# Shaping a helical minibinder against a phage protein

The starting design is a 63-residue minibinder that rests two helices against a largely helical surface of a phage protein.

Target sequence, possibly one domain of the protein: MEKTIEIDGKQVSFKSTAATPLRYKAQFGRDYFSEILKMEELTKIKKTKNQAETLAKIDFNTFYNIIWVLAKTADKKIPEPLEWLDTFEEFPLFEIIPQIQDLIVASIQGKKK

Starting binder: DEELSPKEKKEERIKELMDQYNDVMEELKEAEEEGDGSDEYKQLLAFIASWIRIIIVVLLIQN

Computed backbone of the complex, before any changes:
């Protein structure tokens, strides 16, 4: 499954393959599915009066890492995560994640469409 | 009425997440139809719903 979206005025391509979870682990040293499950605290943000405390428990690096792995799968020439992120002036996570959620789901289910 | 097994606890959590997902999607739909919510609020709702869905999928494929 492939998709191209616009980020910071640039066309950025993303791809989900069977290699996505393995590429994540090879790059970041942590298990892809475990890292996703750690973000479960986000599901509680609407139920809590203390949103700041809930947000403080979230490791936002996981979102950047997932986005990078999907982008690297589509384009092997992109640089390492921090160097890649430095090429953007704006990188709006809350807009990016919903646009690529089907790719993330496909990477979890092992589907290749 | 005992302690739930690991499988039963996981199934309960998935059902909770599905209910949460549906609630967030309804709120997003209402905000979009009425045009009243801020763009940031709608973006936050969409992000939360996306992540709840992703979590559900991970839990469903876990053994």
């Amino acid at each position: 499954m492939e998709k191209t979206i616009e980020i910071d005025g640039k066309q950025v391509s993303f791809k989900s393959t069977a290699a996505t979870p393995l590429r994540y682990k090879a790059q970041f040293g942590r298990d892809y599915f475990s890292e996703i499950l750690k973000m479960e605290e986000l599901t509680k943000i609407k139920k809590t009066k203390n949103q700041a405390e809930t947000l403080a428990k979230i490791d936002f690096n996981t979102f950047y890492n997932i986005i990078w792995v999907l982008a690297k799968t589509a384009d092997k020439k992109i640089p390492e995560p921090l160097e890649w992120l430095d090429t953007f002036e704006e990188f709006p996570l809350f807009e990016i994640i919903p646009q690529i959620q089907d790719l993330i789901v496909a990477s979890i289910q092992g589907k290749k469409k | 009425d005992e302690e739930l097994s690991p499988k039963e606890k996981k199934e309960e959590r998935i059902k909770e997440l599905m209910d949460q997902y549906n609630d967030v999607m309804e709120e997003l739909k209402e905000a979009e139809e009425e045009g009243d919510g801020s763009d940031e609020y709608k973006q936050l709702l969409a992000f939360i719903a996306s992540w709840i869905r992703i979590i559900i999928v991970v839990l469903l494929i876990q053994n």

The binder's second helix supplies most of the interface. Its Phe47 and Trp51 meet a hydrophobic patch around target Leu42, Phe63 and Ile97, while its Ile54, Val57 and Val58 continue the packing toward target Ile108. Polar contacts line the edges, including salt bridges from the first helix to target Glu40 and Lys46. All structures and binding effects here are computed predictions, not measurements.

## The flanks of the second helix

The first design, L44F/I55V, has about the same predicted affinity as the start, which remains the current lead. Binder Phe44 keeps leucine's contact with target Phe94 and also reaches Ile45, while the shorter Val55 loses its packing against target Glu40.

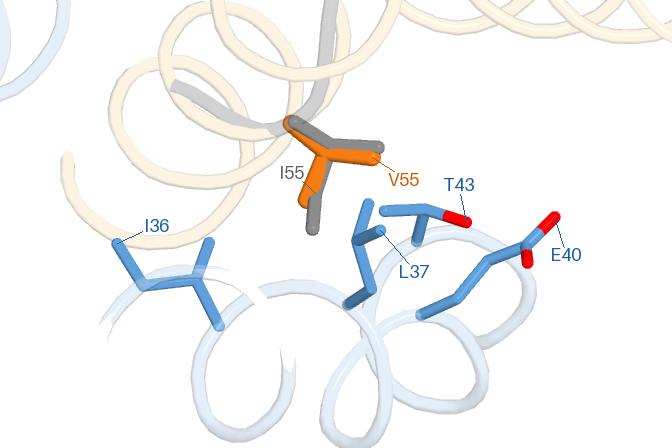
I55V beside target Ile36, Leu37, Glu40 and Thr43, with the old side chain gray, the new one orange and target residues blue. Each close-up shows one of several predicted models, with close polar atoms joined by dashes; the discussion ignores those that don't recur across predictions.

Q43N/V57Y also comes out roughly level in the prediction and is set aside. Binder Asn43, though shorter than glutamine, still hydrogen-bonds to target Glu95. Binder Tyr57 lies against target Val105 and Gln109 but gives up Ile108, so the larger ring brings no evident benefit.

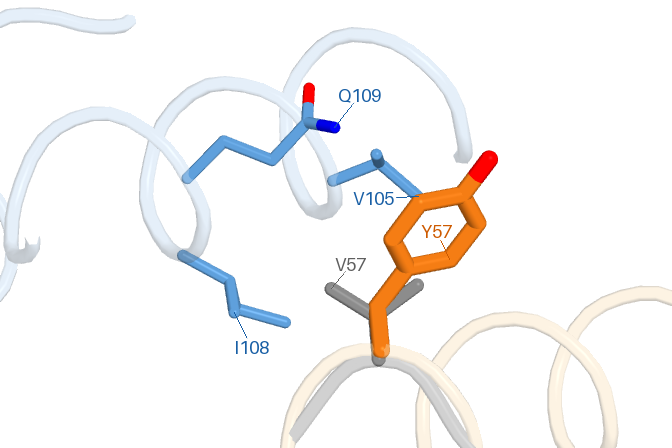
V57Y with target Val105, Ile108 and Gln109.

With R13Q/R53L, predicted affinity is lower. Binder Arg13 forms a salt bridge with target Glu40 and a hydrogen bond with Thr43, whereas glutamine offers only a hydrogen bond to Glu40. Binder Arg53 pairs with target Asp102 and hydrogen-bonds to Gln101, and leucine can do neither. Lost charge pairing is a likely cause, though the two edits cannot be separated.

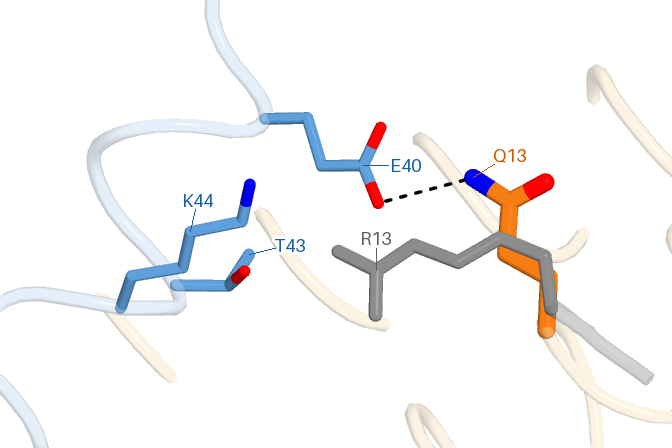
R13Q with target Glu40, Thr43 and Lys44.

I55V alone leaves the modelled interaction essentially unchanged and is not kept. Here binder Val55 still rests against target Glu40, suggesting that isoleucine's extra carbon matters little.

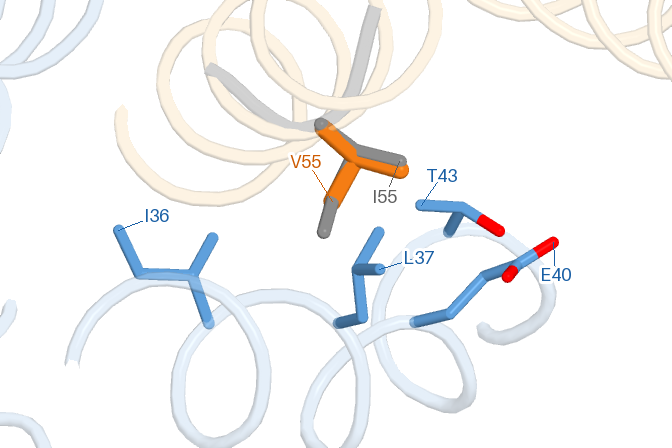
I55V with target Ile36, Leu37, Glu40 and Thr43.

R13H/I54N is predicted to destabilize the complex. The binder cannot be placed reliably, so its new contacts are unknown. Histidine is a shorter, mostly neutral substitute for the arginine facing target Glu40, and asparagine puts a polar amide where isoleucine meets target Ile36 and Ile104. Either could be costly.

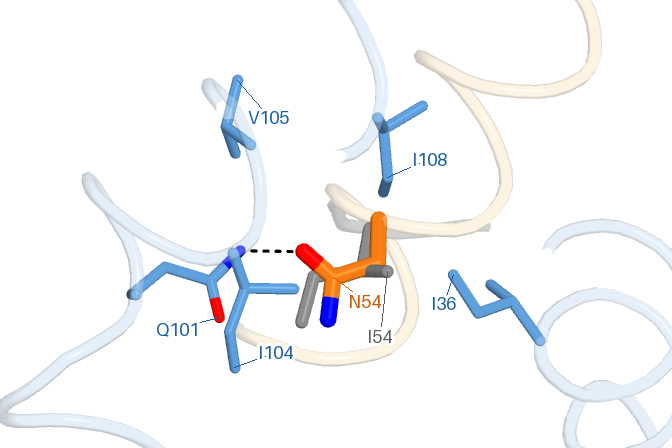
I54N with target Ile36, Gln101, Ile104, Val105 and Ile108.

The modelled interface also deteriorates with L44Y/I55G/L59Q. Binder Tyr44 reaches beyond target Phe94 to hydrogen-bond with Thr54, and binder Gln59 trades packing on target Leu37 for a hydrogen bond to Glu40. However, binder Gly55 hardly meets the target, and the salt bridge from binder Glu27 to target Lys46 disappears. Glycine also tends to loosen helices, so the costs may outweigh the new contacts.

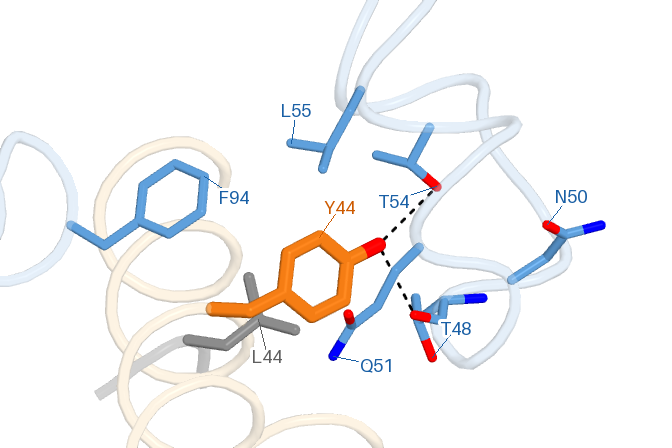
L44Y with target Thr48, Gln51, Thr54, Leu55 and Phe94.

## The hydrophobic centre and its rim

I54F/I55V/V57A comes out behind in the prediction, with no dependable bound structure to explain why. Since I55V alone is tolerated, suspicion falls on the other edits: phenylalanine may crowd target Ile36 and Ile104, or alanine may be too small to cover target Val105 and Ile108.

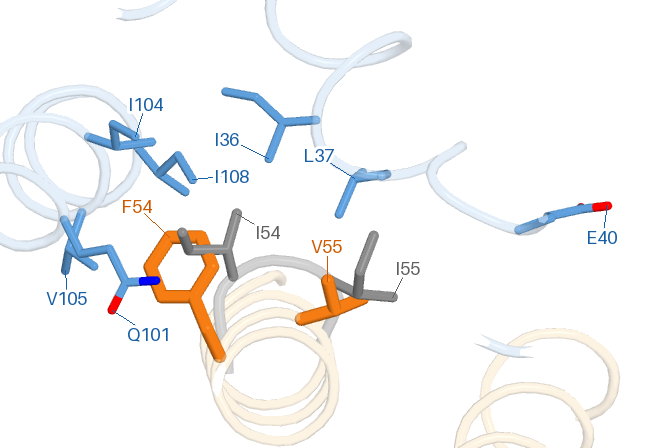
I54F/I55V with target Ile36, Leu37, Glu40, Ile104 and Ile108.

With W51V, predicted affinity is higher, and this design becomes the current lead. Binder Trp51 contacts target Ile36, Met39, Leu42, Phe63, Ile66 and Ile97, of which valine retains only Leu42 and Phe63. The gain belongs to this single edit, yet the contacts alone do not explain it. One possibility is that the bulky indole fits under strain, while a compact hydrophobic side chain lets the helix settle more comfortably.

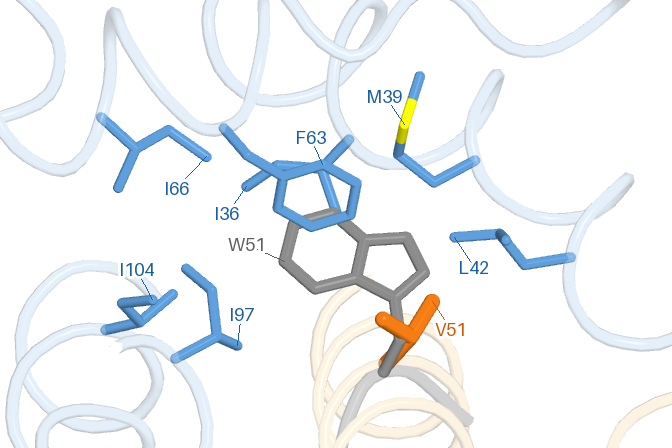
W51V with target Ile36, Met39, Leu42, Phe63, Ile66 and Ile97.

Adding Q43I makes little difference to predicted affinity, so glutamine stays. Binder Ile43 cannot hydrogen-bond to target Glu95 but leans against it and Phe94. Nonpolar contact may compensate, or the bond may contribute little.

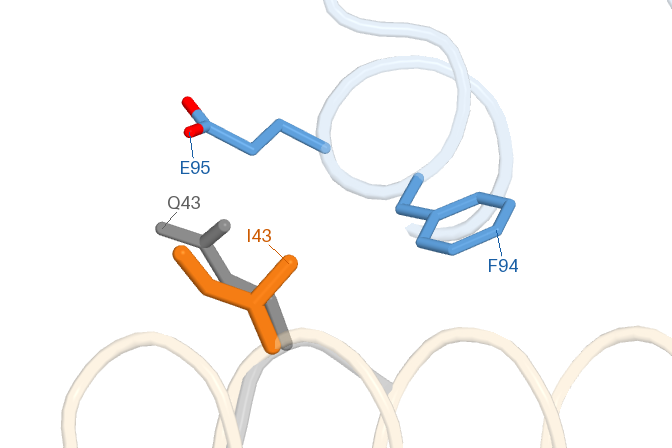
Q43I with target Phe94 and Glu95.

The modelled interaction gets weaker with I48M/S50I. Binder Met48 loses isoleucine's contact with target Ile45 and only grazes Leu42. Binder Ile50 touches target Ile97, Pro98 and Gln101 but lacks the hydroxyl that hydrogen-bonds to Gln101. Polar links to target Lys46 and Glu95 also vanish, suggesting that the pair shifts how the binder sits.

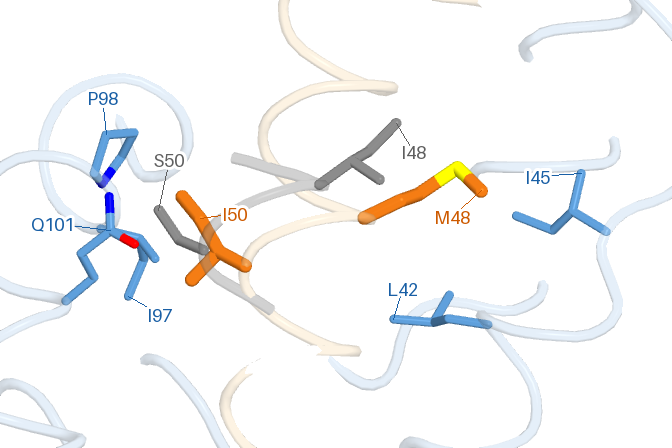
I48M/S50I with target Leu42, Ile45, Ile97, Pro98 and Gln101.

L59F roughly ties with the current lead in the prediction and is not carried forward. The ring keeps leucine's contact with target Leu37 and adds Glu40, but binder Val58 loses target Phe33, perhaps an even exchange.

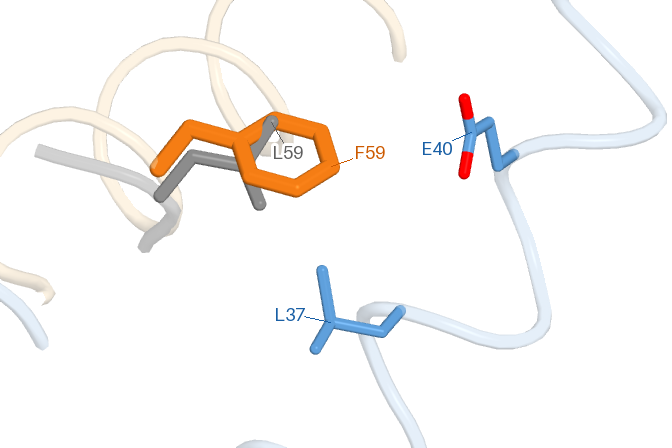
L59F with target Leu37 and Glu40.

Predicted affinity is far lower for E27D/S50E. The binder's placement is too uncertain to read contacts from. Aspartate may be too short to preserve the salt bridge to target Lys46, while glutamate brings bulk and charge to the spot where serine bonds to target Gln101.

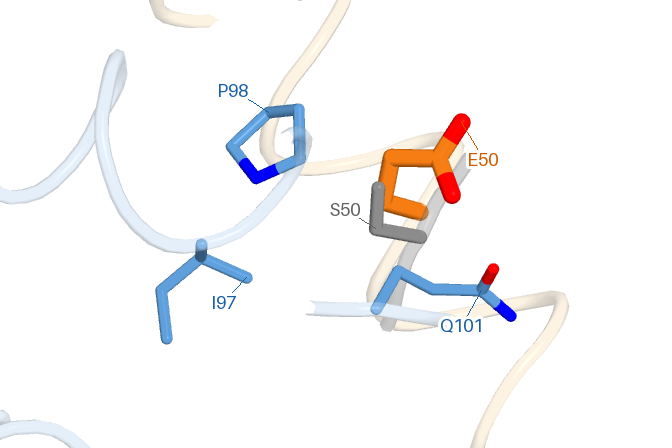
S50E with target Ile97, Pro98 and Gln101.

## The first helix and the ends of the hydrophobic strip

Y21R/I48L/I61V comes out ahead in the prediction and becomes the current lead, retaining W51V. Binder Arg21 brushes target Gln101, whereas tyrosine makes no lasting contact. Binder Leu48 packs against target Leu42 in place of Ile45, and binder Val61 adds target Gln109 while keeping Ile108. Leucine may suit the space near the smaller binder Val51, but no single edit can be credited.

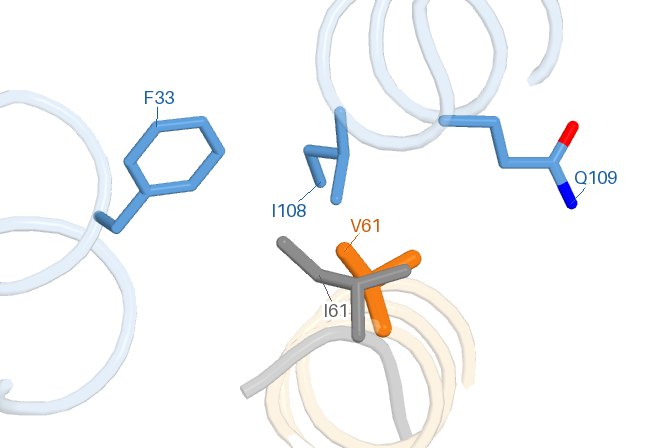
I61V with target Phe33, Ile108 and Gln109.

R21D/L48F makes the modelled interface deteriorate. Binder Asp21 has no stable target contact, while binder Phe48 spreads from target Leu42 onto Thr43 and Ile45. Meanwhile, binder Arg53 loses its hydrogen bond to target Gln101 and its salt bridge to Asp102. The new acid might divert that arginine, or the larger ring might displace the helix.

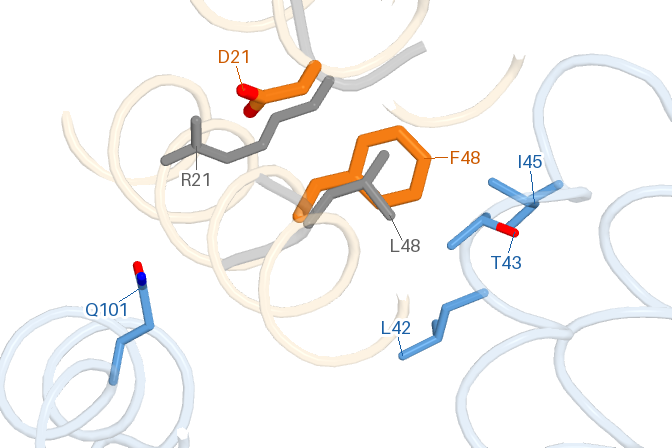
R21D/L48F with target Leu42, Thr43, Ile45 and Gln101.

Q20I/L44F is predicted to stabilize the complex, and both edits join the current lead. Binder Ile20 gives up glutamine's hydrogen bond to the backbone of target Thr43 and only skims Thr43 and Lys47. Binder Phe44 again adds target Ile45 to its contact with Phe94. The same packing brings no clear gain in L44F/I55V, so the benefit may come from Q20I or depend on the other edits now present.

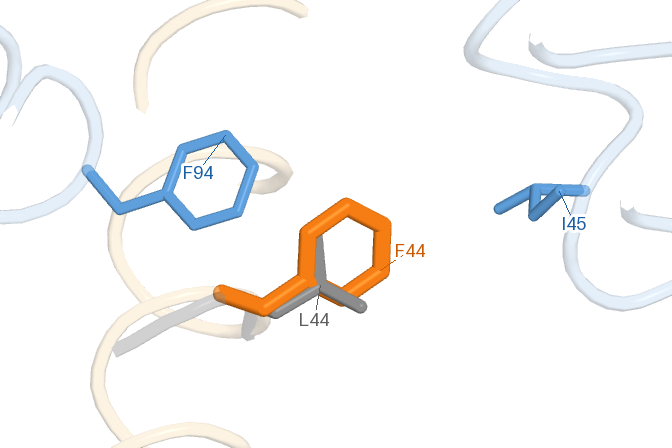
L44F with target Ile45 and Phe94.

E11Q leaves predicted affinity about where it is and is not adopted. Neither glutamate nor glutamine at this binder position makes persistent contact with the target.

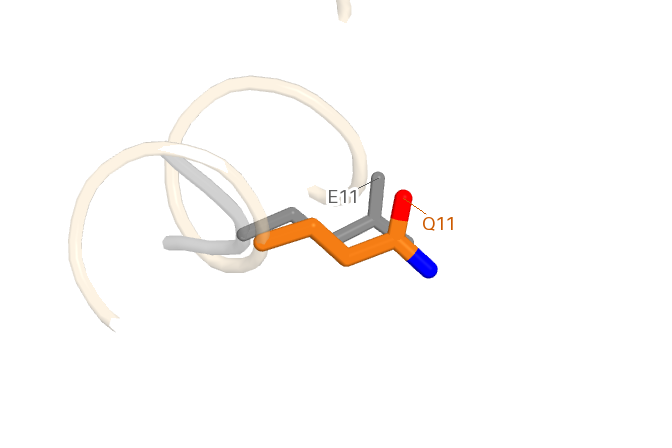
E11Q, with no target residue near enough to be drawn.

With E16N/F47Y, the modelled interaction gets weaker. Binder Asn16 loses glutamate's faint contact with target Lys47. Binder Tyr47 meets the same target residues as phenylalanine: Leu42, Phe60, Phe63, Phe94 and Ile97. Burying a hydroxyl among these nonpolar groups is a plausible penalty, although a role for E16N cannot be excluded.

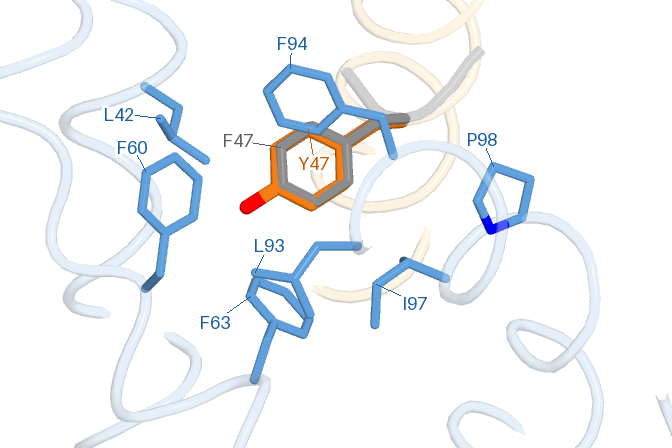
F47Y with target Leu42, Phe60, Phe63, Phe94 and Ile97.

## The whole interface

The best design overall carries Q20I/Y21R/L44F/I48L/W51V/I61V. It comes out far ahead of the start in the prediction, and its interface is modelled with confidence.

Final binder: DEELSPKEKKEERIKELMDIRNDVMEELKEAEEEGDGSDEYKQFLAFLASVIRIIIVVLLVQN

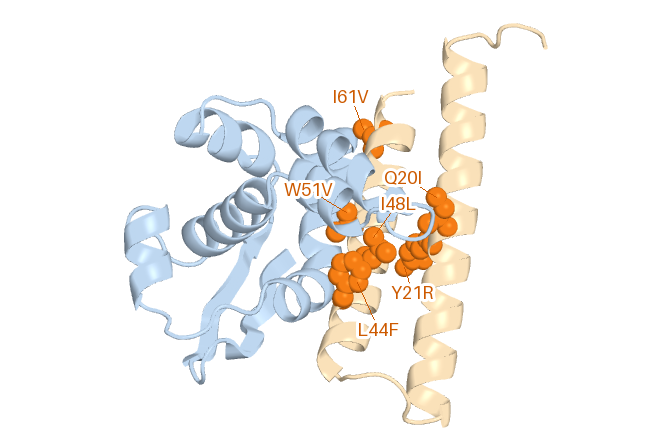
The final complex, with the target pale blue, the binder pale orange and side chains that differ from the start as orange spheres.

The predictions favor a helix whose hydrophobic side chains are closely sized to this target. At the centre, binder Phe47 fills the patch around target Phe63, with a compact valine at binder position 51 and leucine at 48. Binder Phe44 covers target Ile45 and Phe94 at one end. Toward the other, the binder's aliphatic Ile54, Val57, Val58 and Val61 cover the surface around target Ile36, Ile104 and Ile108.

Along the edges, the favored designs keep complementary polar groups: binder Arg13 and Arg53 opposite target Glu40 and Asp102, binder Glu27 opposite target Lys46, and the small binder Ser50 beside target Gln101. Binder positions 11, 43, 55 and 59 each tolerate the single edit tried there.

The clearest thing to avoid is tryptophan at binder position 51, despite its broad contacts. Combined edits argue more tentatively against removing the binder's salt-bridging arginines, enlarging its Ser50, or placing tyrosine at its position 47, methionine or phenylalanine at 48, a polar or aromatic residue at 54, or glycine at 55.